# Designing a minibinder for a DUF3565 protein

The target is a DUF3565 domain-containing protein from Gammaproteobacteria.

Target sequence: MDRKILGLHKDGEGDWVAELECFHDQHVRHNPPFFNRSWTTTDKGRESMLGQPIECGRCLQLEWPEGLESLRCTPRFDENSIPRGLQKDHSTKAGVWGLIHVVSGQLRYVCQTPVEREMLLDADSKGIIPPACSTMLRLRVMFVSTWNFLRGLASN

Starting binder: QELGLSLAEIYKLYERYQNIADELEYELRRRRREGESDPEEDEEDEERLRILERIKEILQQMYERKQRAQQ

The two are predicted to dock like this:
């Protein structure tokens, strides 16, 4: 998942950290022999990367960022009432996370981008939808679910 | 021979595994620093890190070979 760099800071061990539009932090180490991270070593290099995309490793692993606030929750949907827009080629806007909560039954969820990952959700597991990820459902089982859409706090 | 990947595709895969590895290494160090280490979890993650570093090496070798072949 490509995410724009919104800011940079050093961690407590002196490594640079990219603050991403998905509300994750991505550590960016300069690893020779590829010199792809030399931009981290100068103020000018770091400034040039603001607004540029980098792939977020935590989004790839479906990790939930801290500090998200709910924007809205849907009513309950079952396999007959769930909107078609949530079933196929669904994606959220930039910076908007989704969380699928299965109330009862099972729901087969596929996060398609950048790599296809399929999960069988039930009441003990939640479906994580990273921002702008293409997703779909495989509706071969009965379920009842609610969906929450969330984002990080605006900078104050 | 090299799965038909372009230079750009190989580099993108390298960046992917680089970023996953960077976060895994940070998390391992954080857990040890903050007293949250669990020996079984740490060993699993050390093995994952070794595998990720090997994948990065292979991707770099593929990149260099393909770059030379495009002369």
């Amino acid at each position: 998942m490509d995410r724009k760099i919104l800011g940079l800071h050093k961690d407590g061990e002196g490594d640079w950290v990219a603050e991403l539009e998905c509300f994750h932090d991505q550590h960016v180490r300069h690893n020779p022999p590829f010199f792809n991270r030399s931009w981290t070593t100068t103020d000018k290099g770091r400034e040039s990367m603001l607004g540029q995309p980098i792939e977020c490793g935590r989004c790839l692993q479906l990790e939930w960022p801290e500090g998200l606030e709910s924007l809205r929750c849907t009513p309950r949907f079952d396999e007959n009432s769930i909107p078609r827009g949530l079933q196929k080629d669904h994606s959220t806007k930039a910076g908007v996370w989704g969380l699928i909560h299965v109330v009862s039954g099972q729901l087969r969820y596929v996060c398609q981008t950048p790599v296809e990952r399929e999960m069988l959700l039930d009441a003990d597991s939640k479906g994580i939808i990273p921002p702008a990820c293409s997703t779909m459902l495989r509706l071969r089982v009965m379920f009842v679910s609610t969906w929450n859409f969330l984002r990080g706090l605006a900078s104050n | 021979q090299e799965l038909g990947l372009s230079l750009a595709e190989i580099y993108k895969l390298y960046e992917r595994y680089q970023n996953i590895a960077d976060e895994l290494e940070y998390e391992l160090r954080r857990r040890r620093r903050e007293g949250e280490s669990d020996p079984e979890e740490d060993e699993e993650d050390e093995e994952r890190l070794r595998i990720l570093e090997r994948i990065k090496e292979i991707l770099q070798q593929m990149y260099e070979r393909k770059q030379r072949a495009q002369q």

All structures and binding outcomes here are computed predictions, not measurements.

## Round 1: Arg16 to Met

Changing Arg16 to Met, in the binder's first helix, was predicted to benefit binding. Arginine had rested against the target's Glu55 and Leu60, forming a salt bridge with Glu55. Methionine kept touching both and also reached Pro114, while the binder's Lys12 picked up a salt bridge to Glu55. A flexible, nonpolar side chain probably suited the leucine and proline better. This variant became the running best.

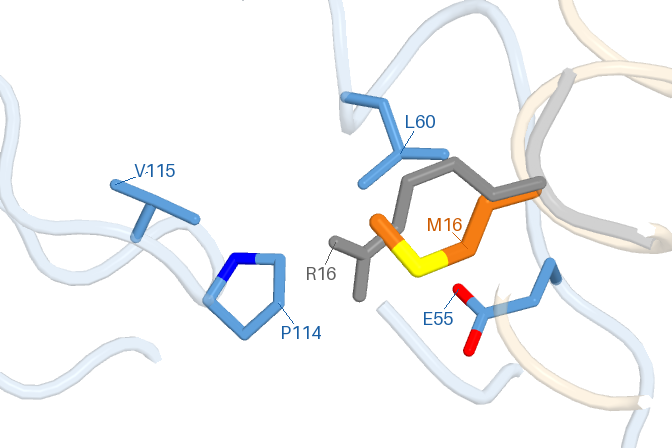
Arg16 to Met beside target Glu55, Leu60, Pro114 and Val115, with the old side chain gray, the new one orange and target residues blue. These views use one predicted model apiece and draw its polar contacts as dashes; a bond that most other predictions lack is treated as absent in the text.

## Round 2: Ile20 to Phe

Predicted engagement of the target waned sharply with Ile20 to Phe. Isoleucine, on the first helix, had nestled against Gly57, Leu60 and Gln61 in a target helix. With phenylalanine, the binder could not be placed reliably. The ring may have been too bulky for such a close approach, and Ile20 stayed.

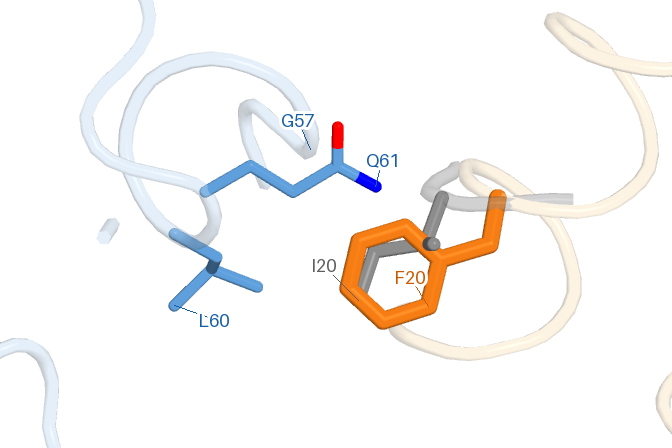
Ile20 to Phe, with target Gly57, Leu60 and Gln61.

## Round 3: Ile20 to Gln

With Ile20 to Gln, modelled binding deteriorated versus the running best. Glutamine made no consistent contact with the target, and the binder's Met16 lost Pro114. New contacts elsewhere, including a salt bridge from binder Glu15 to target Arg37, did not compensate. A polar amide seemed a poor substitute for isoleucine's hydrophobic surface.

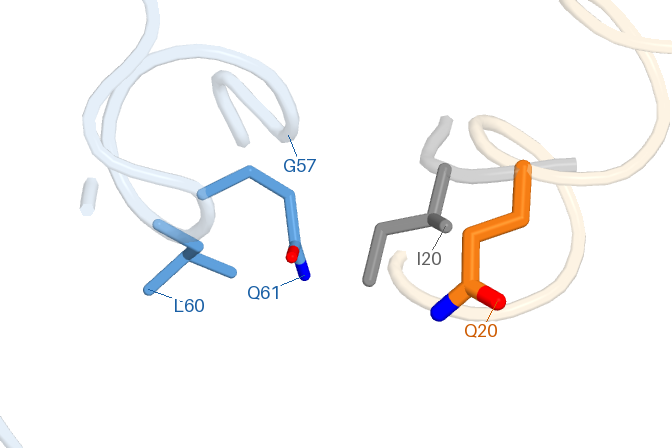
Ile20 to Gln, shown with the target's Gly57, Leu60 and Gln61.

## Round 4: Met16 to Glu

For Met16 to Glu, the predicted verdict was strongly unfavorable. Methionine's fit against the target's Glu55, Leu60 and Pro114 gave way to an uncertain binding arrangement. Glutamate would put a negative charge beside Glu55 and a nonpolar patch, which could explain why it fared so badly where arginine had been tolerated.

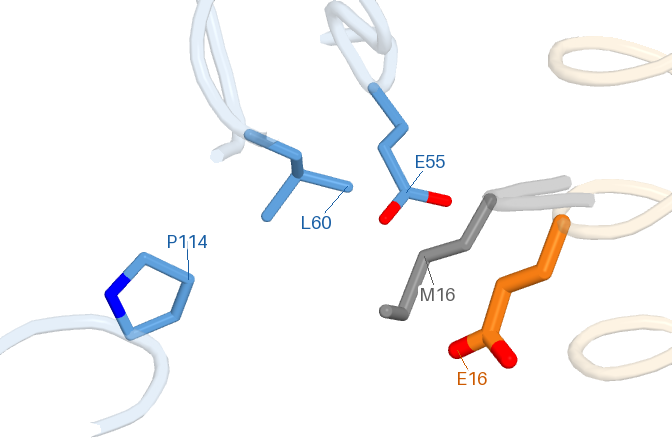
Met16 to Glu near target Glu55, Leu60 and Pro114.

## Round 5: Asp22 to Asn

Asp22 to Asn was predicted to be very detrimental to binding. This first-helix aspartate had touched the target's His27 and Arg29, hydrogen-bonded to the backbone of that arginine and formed a salt bridge with Arg37. The variant yielded no trustworthy complex. Asparagine is almost the same size but neutral, so the charge was probably what mattered.

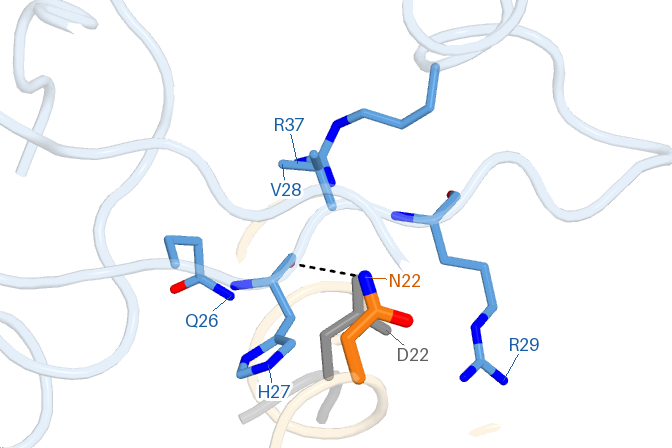
Asp22 to Asn among target Gln26, His27, Val28, Arg29 and Arg37.

## Round 6: Ile20 to Asn

The Ile20 to Asn variant engaged the target less well in the prediction. Like glutamine, asparagine failed to hold isoleucine's contacts with the target's Gly57, Leu60 and Gln61. The binder's Met16 also slipped away from Leu60 and Pro114, suggesting that Ile20 helped seat its neighbor on the helix.

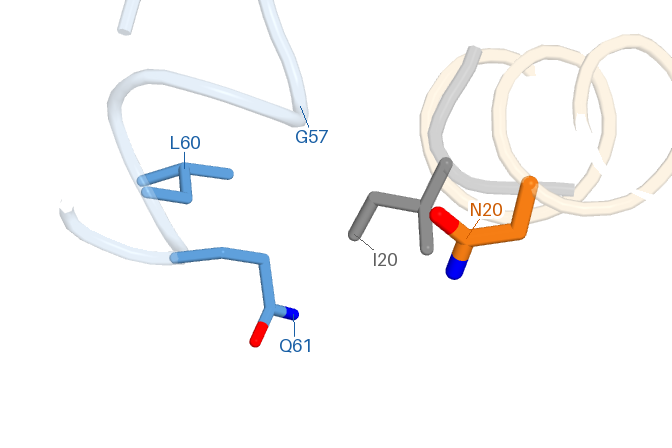
Ile20 to Asn alongside target Gly57, Leu60 and Gln61.

## Round 7: Tyr11 to Met

With Tyr11 to Met, predicted binding improved over the running best. Tyrosine, early in the first helix, had lain against Phe35 and Asn36 in a target loop and hydrogen-bonded to Asn36. Methionine kept both neighbors without the hydrogen bond. The contacts alone did not explain the gain, though a flexible side chain may have fitted the loop more easily. Met11 joined Met16 in the running best.

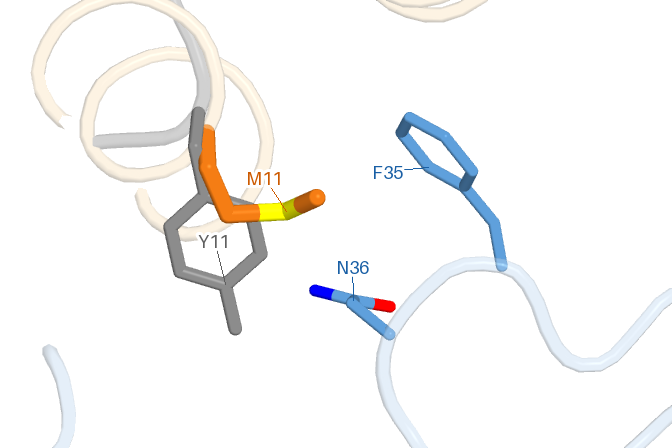
Tyr11 to Met, with target Phe35 and Asn36.

## Round 8: Gln18 to Tyr

The computed verdict on Gln18 to Tyr was decidedly unfavorable. From the first helix, glutamine had hydrogen-bonded to the target's Asn36 and Arg37 and leaned on the arginine. Tyrosine left the binder's position in doubt, perhaps because a rigid ring could neither fit the space nor reproduce the amide's bonds.

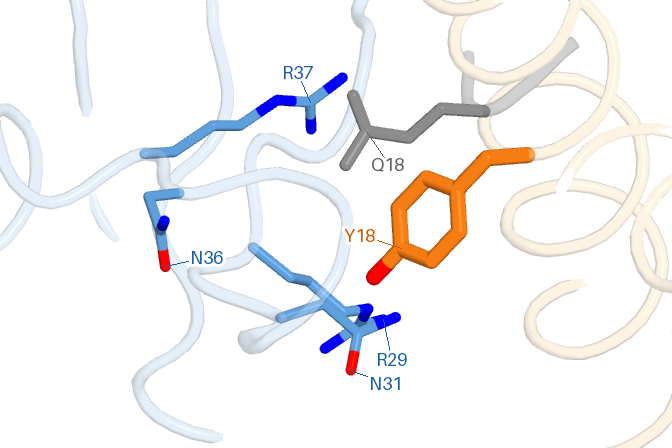
Gln18 to Tyr among target Arg29, Asn31, Asn36 and Arg37.

## Round 9: Glu25 to Gln

Glu25 to Gln was likely neutral for binding, according to the prediction. Glutamate, on the first helix, had formed a salt bridge with the target's Arg29. Glutamine gave that up but still rested against the arginine, so this charge pair appeared dispensable. With nothing gained, the running best kept Glu25.

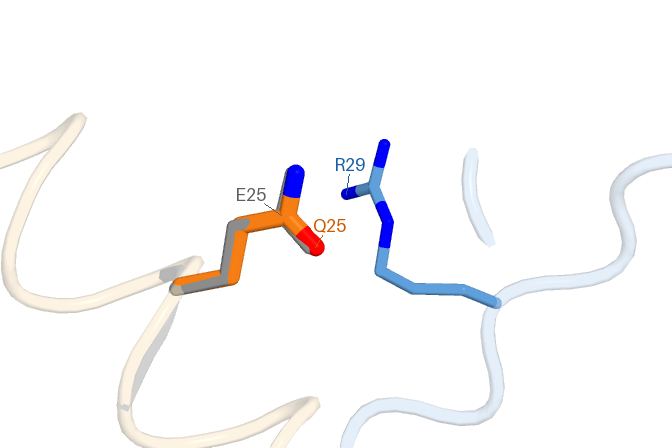
Glu25 to Gln next to the target's Arg29.

## Round 10: Tyr63 to Leu

Modelled engagement persisted essentially unchanged with Tyr63 to Leu, in the binder's second helix. Leucine touched the target's Phe35 as tyrosine had, although binder Gln60 lost that contact and binder Glu25 no longer lay against target Arg29. Nonpolar bulk seemed sufficient here, with or without a ring. The change was not carried forward.

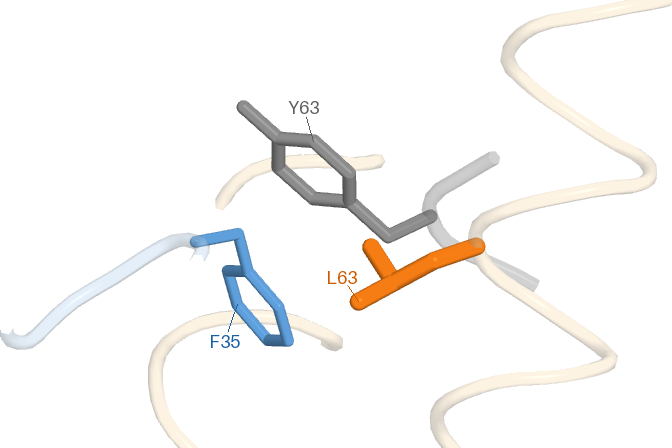
Tyr63 to Leu beside target Phe35.

## Round 11: Asn19 to Tyr

With Asn19 to Tyr, predicted binding fell far below the running best. Asparagine, midway along the first helix, had made hydrogen bonds with the target's Gln26, Arg37 and Glu55 backbone. Tyrosine touched Gln26, Gly57 and Arg58 but made none of those bonds, and binder Glu15 lost its hold on target Ile54 and the Glu55 backbone. The larger side chain apparently disrupted a close polar fit.

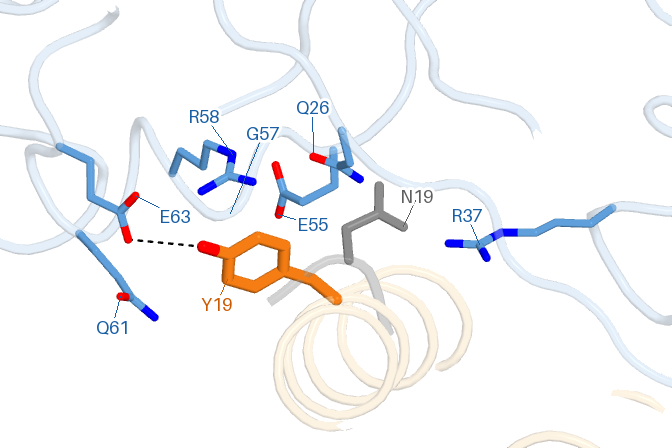
Asn19 to Tyr, with target Gln26, Arg37, Glu55, Gly57, Arg58, Gln61 and Glu63.

## Round 12: Glu15 to Asp

For Glu15 to Asp, the modelled verdict was heavily unfavorable. This first-helix glutamate had lain along the target's Ile54 and Glu55, despite the like charges of Asp2 and Glu55 nearby. Aspartate kept a hydrogen bond to the Glu55 backbone and added one to Asn36, but lost the packing. Since the charge was unchanged, the shorter reach was the likely problem.

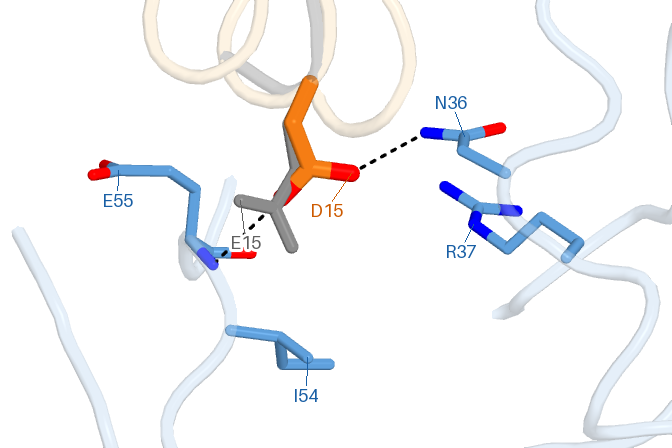
Glu15 to Asp near target Asn36, Arg37, Ile54 and Glu55.

## Round 13: Ile20 to Phe

Ile20 to Phe, now tried with Met11 in place, was predicted to be highly detrimental. This time a complex could be modelled, with the ring touching the target's Gly57 but missing Leu60 and Gln61. Binder Met16 lost Pro114, and binder Lys12 and Glu15 lost contacts with Glu55. Hydrophobicity alone was evidently not enough, and isoleucine's compact shape seemed to matter too.

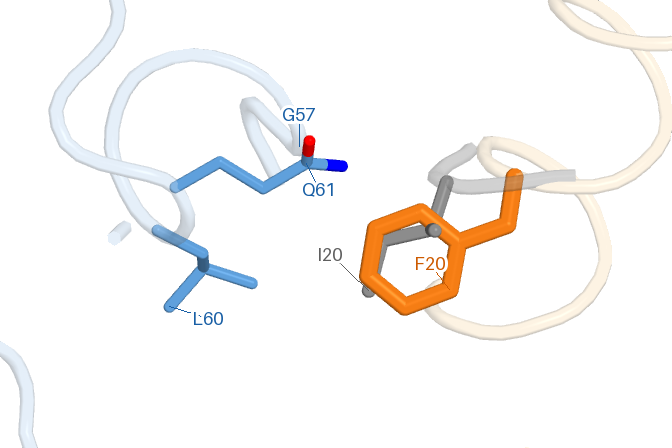
Ile20 to Phe against target Gly57, Leu60 and Gln61.

## Round 14: Glu25 to Lys

Computed engagement dropped steeply for the Glu25 to Lys variant. Lysine lost glutamate's pairing with the target's Arg29 and found no stable partner. Farther along the helix, binder Met16 lost target Pro114 and binder Ile20 lost target Gly57. Because neutral glutamine had been tolerated, repulsion from the arginine was a better explanation than the missing salt bridge.

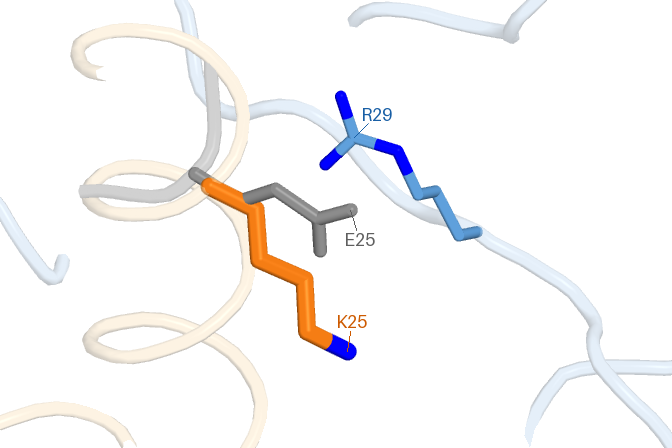
Glu25 to Lys, shown with target Arg29.

## Round 15: Glu23 to Lys

With Glu23 to Lys, predicted binding deteriorated severely. From the first helix, glutamate had hydrogen-bonded to Gln26 and His27 on a target strand, including the histidine's backbone, and formed a salt bridge with Arg58. No dependable arrangement emerged for the lysine variant. Reversing the charge would remove a hydrogen-bond acceptor and probably repel Arg58.

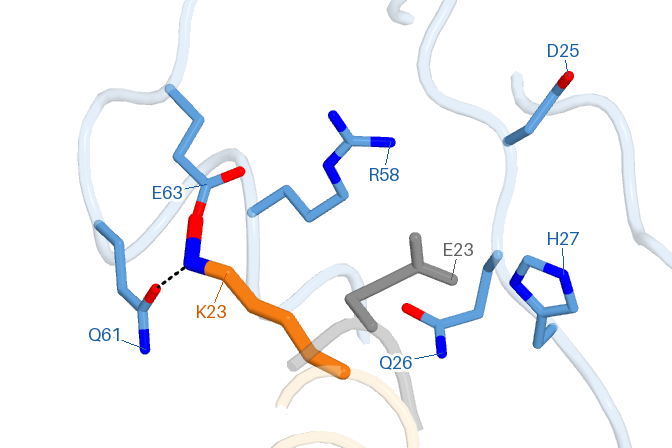
Glu23 to Lys among target Asp25, Gln26, His27, Arg58, Gln61 and Glu63.

## Round 16: Glu27 to Asp

The predicted verdict on Glu27 to Asp was favorable. Glutamate, late in the first helix, had made no lasting target contact. Aspartate formed a salt bridge with the target's Arg58, though it also came near the like-charged Glu63. Elsewhere, binder Glu15 no longer sat close to target Asp2. The shorter side chain seemed to position its charge better, and Asp27 entered the running best.

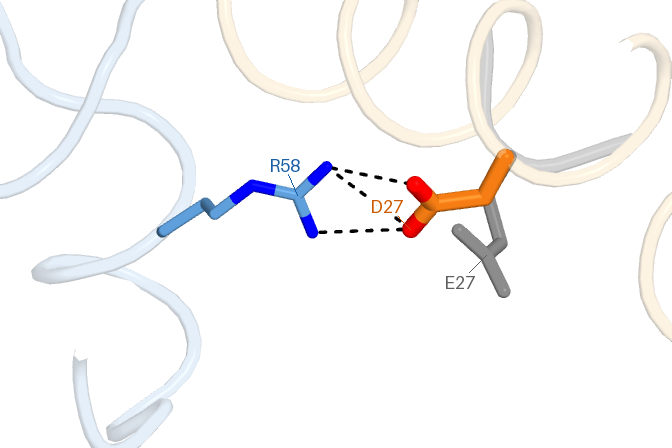
Glu27 to Asp beside target Arg58.

## Round 17: Tyr26 to Met

Tyr26 to Met was expected to weaken binding relative to the running best. Both side chains touched the target's His27 from the first helix, but with methionine, binder Asp22 lost its hydrogen bond to the backbone of target Arg29. The flat ring may have helped hold this region in place, and Tyr26 stayed.

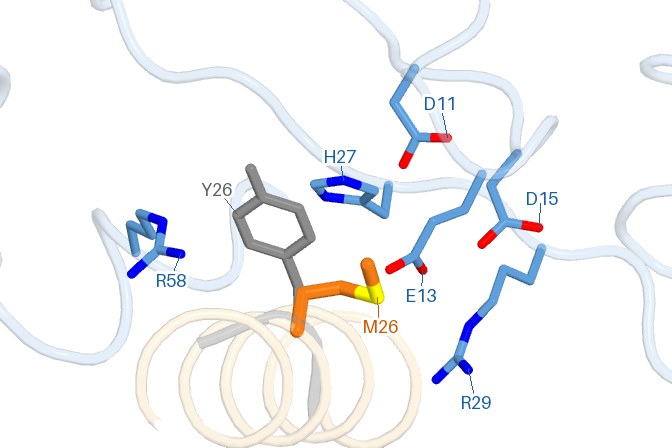
Tyr26 to Met, with target Asp11, Glu13, Asp15, His27, Arg29 and Arg58.

## The best design

The overall best came from round 16 and carried Arg16 to Met, Tyr11 to Met and Glu27 to Asp. Its predicted binding was far better than the starting binder's, and its interface was modelled with confidence.

Final binder: QELGLSLAEIMKLYEMYQNIADELEYDLRRRRREGESDPEEDEEDEERLRILERIKEILQQMYERKQRAQQ

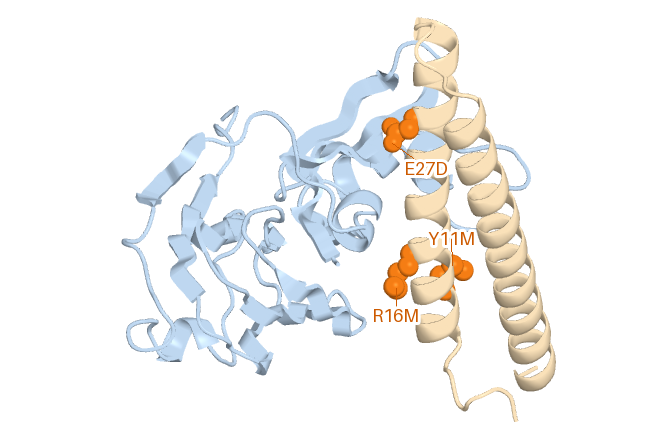
The whole final complex, with the target pale blue, the binder pale orange and side chains that differ from the start as orange spheres.

## What this target wants

The predictions favor a binder whose first helix carries most of the interface. On the nonpolar side, they favor Met16 and the compact Ile20 around the target's Leu60, and Met11 against its Phe35 loop. Binder position 63 also meets Phe35 and accepts tyrosine or leucine, while position 26 prefers tyrosine to methionine beside target His27.

In the polar center, they favor the binder's Gln18 and Asn19 for hydrogen bonding, and acids facing the target's arginines: Asp22 toward Arg37, and Glu23 and Asp27 toward Arg58. Length matters as well as charge, with the longer glutamate preferred at binder position 15 and the shorter aspartate at 27. Position 25 can be glutamate or glutamine.

The binder changes to avoid, by these predictions, are bulky rings at 18, 19 or 20, polar amides at 20, an acid at 16, loss of the charge at 22, and lysine at 23 or 25.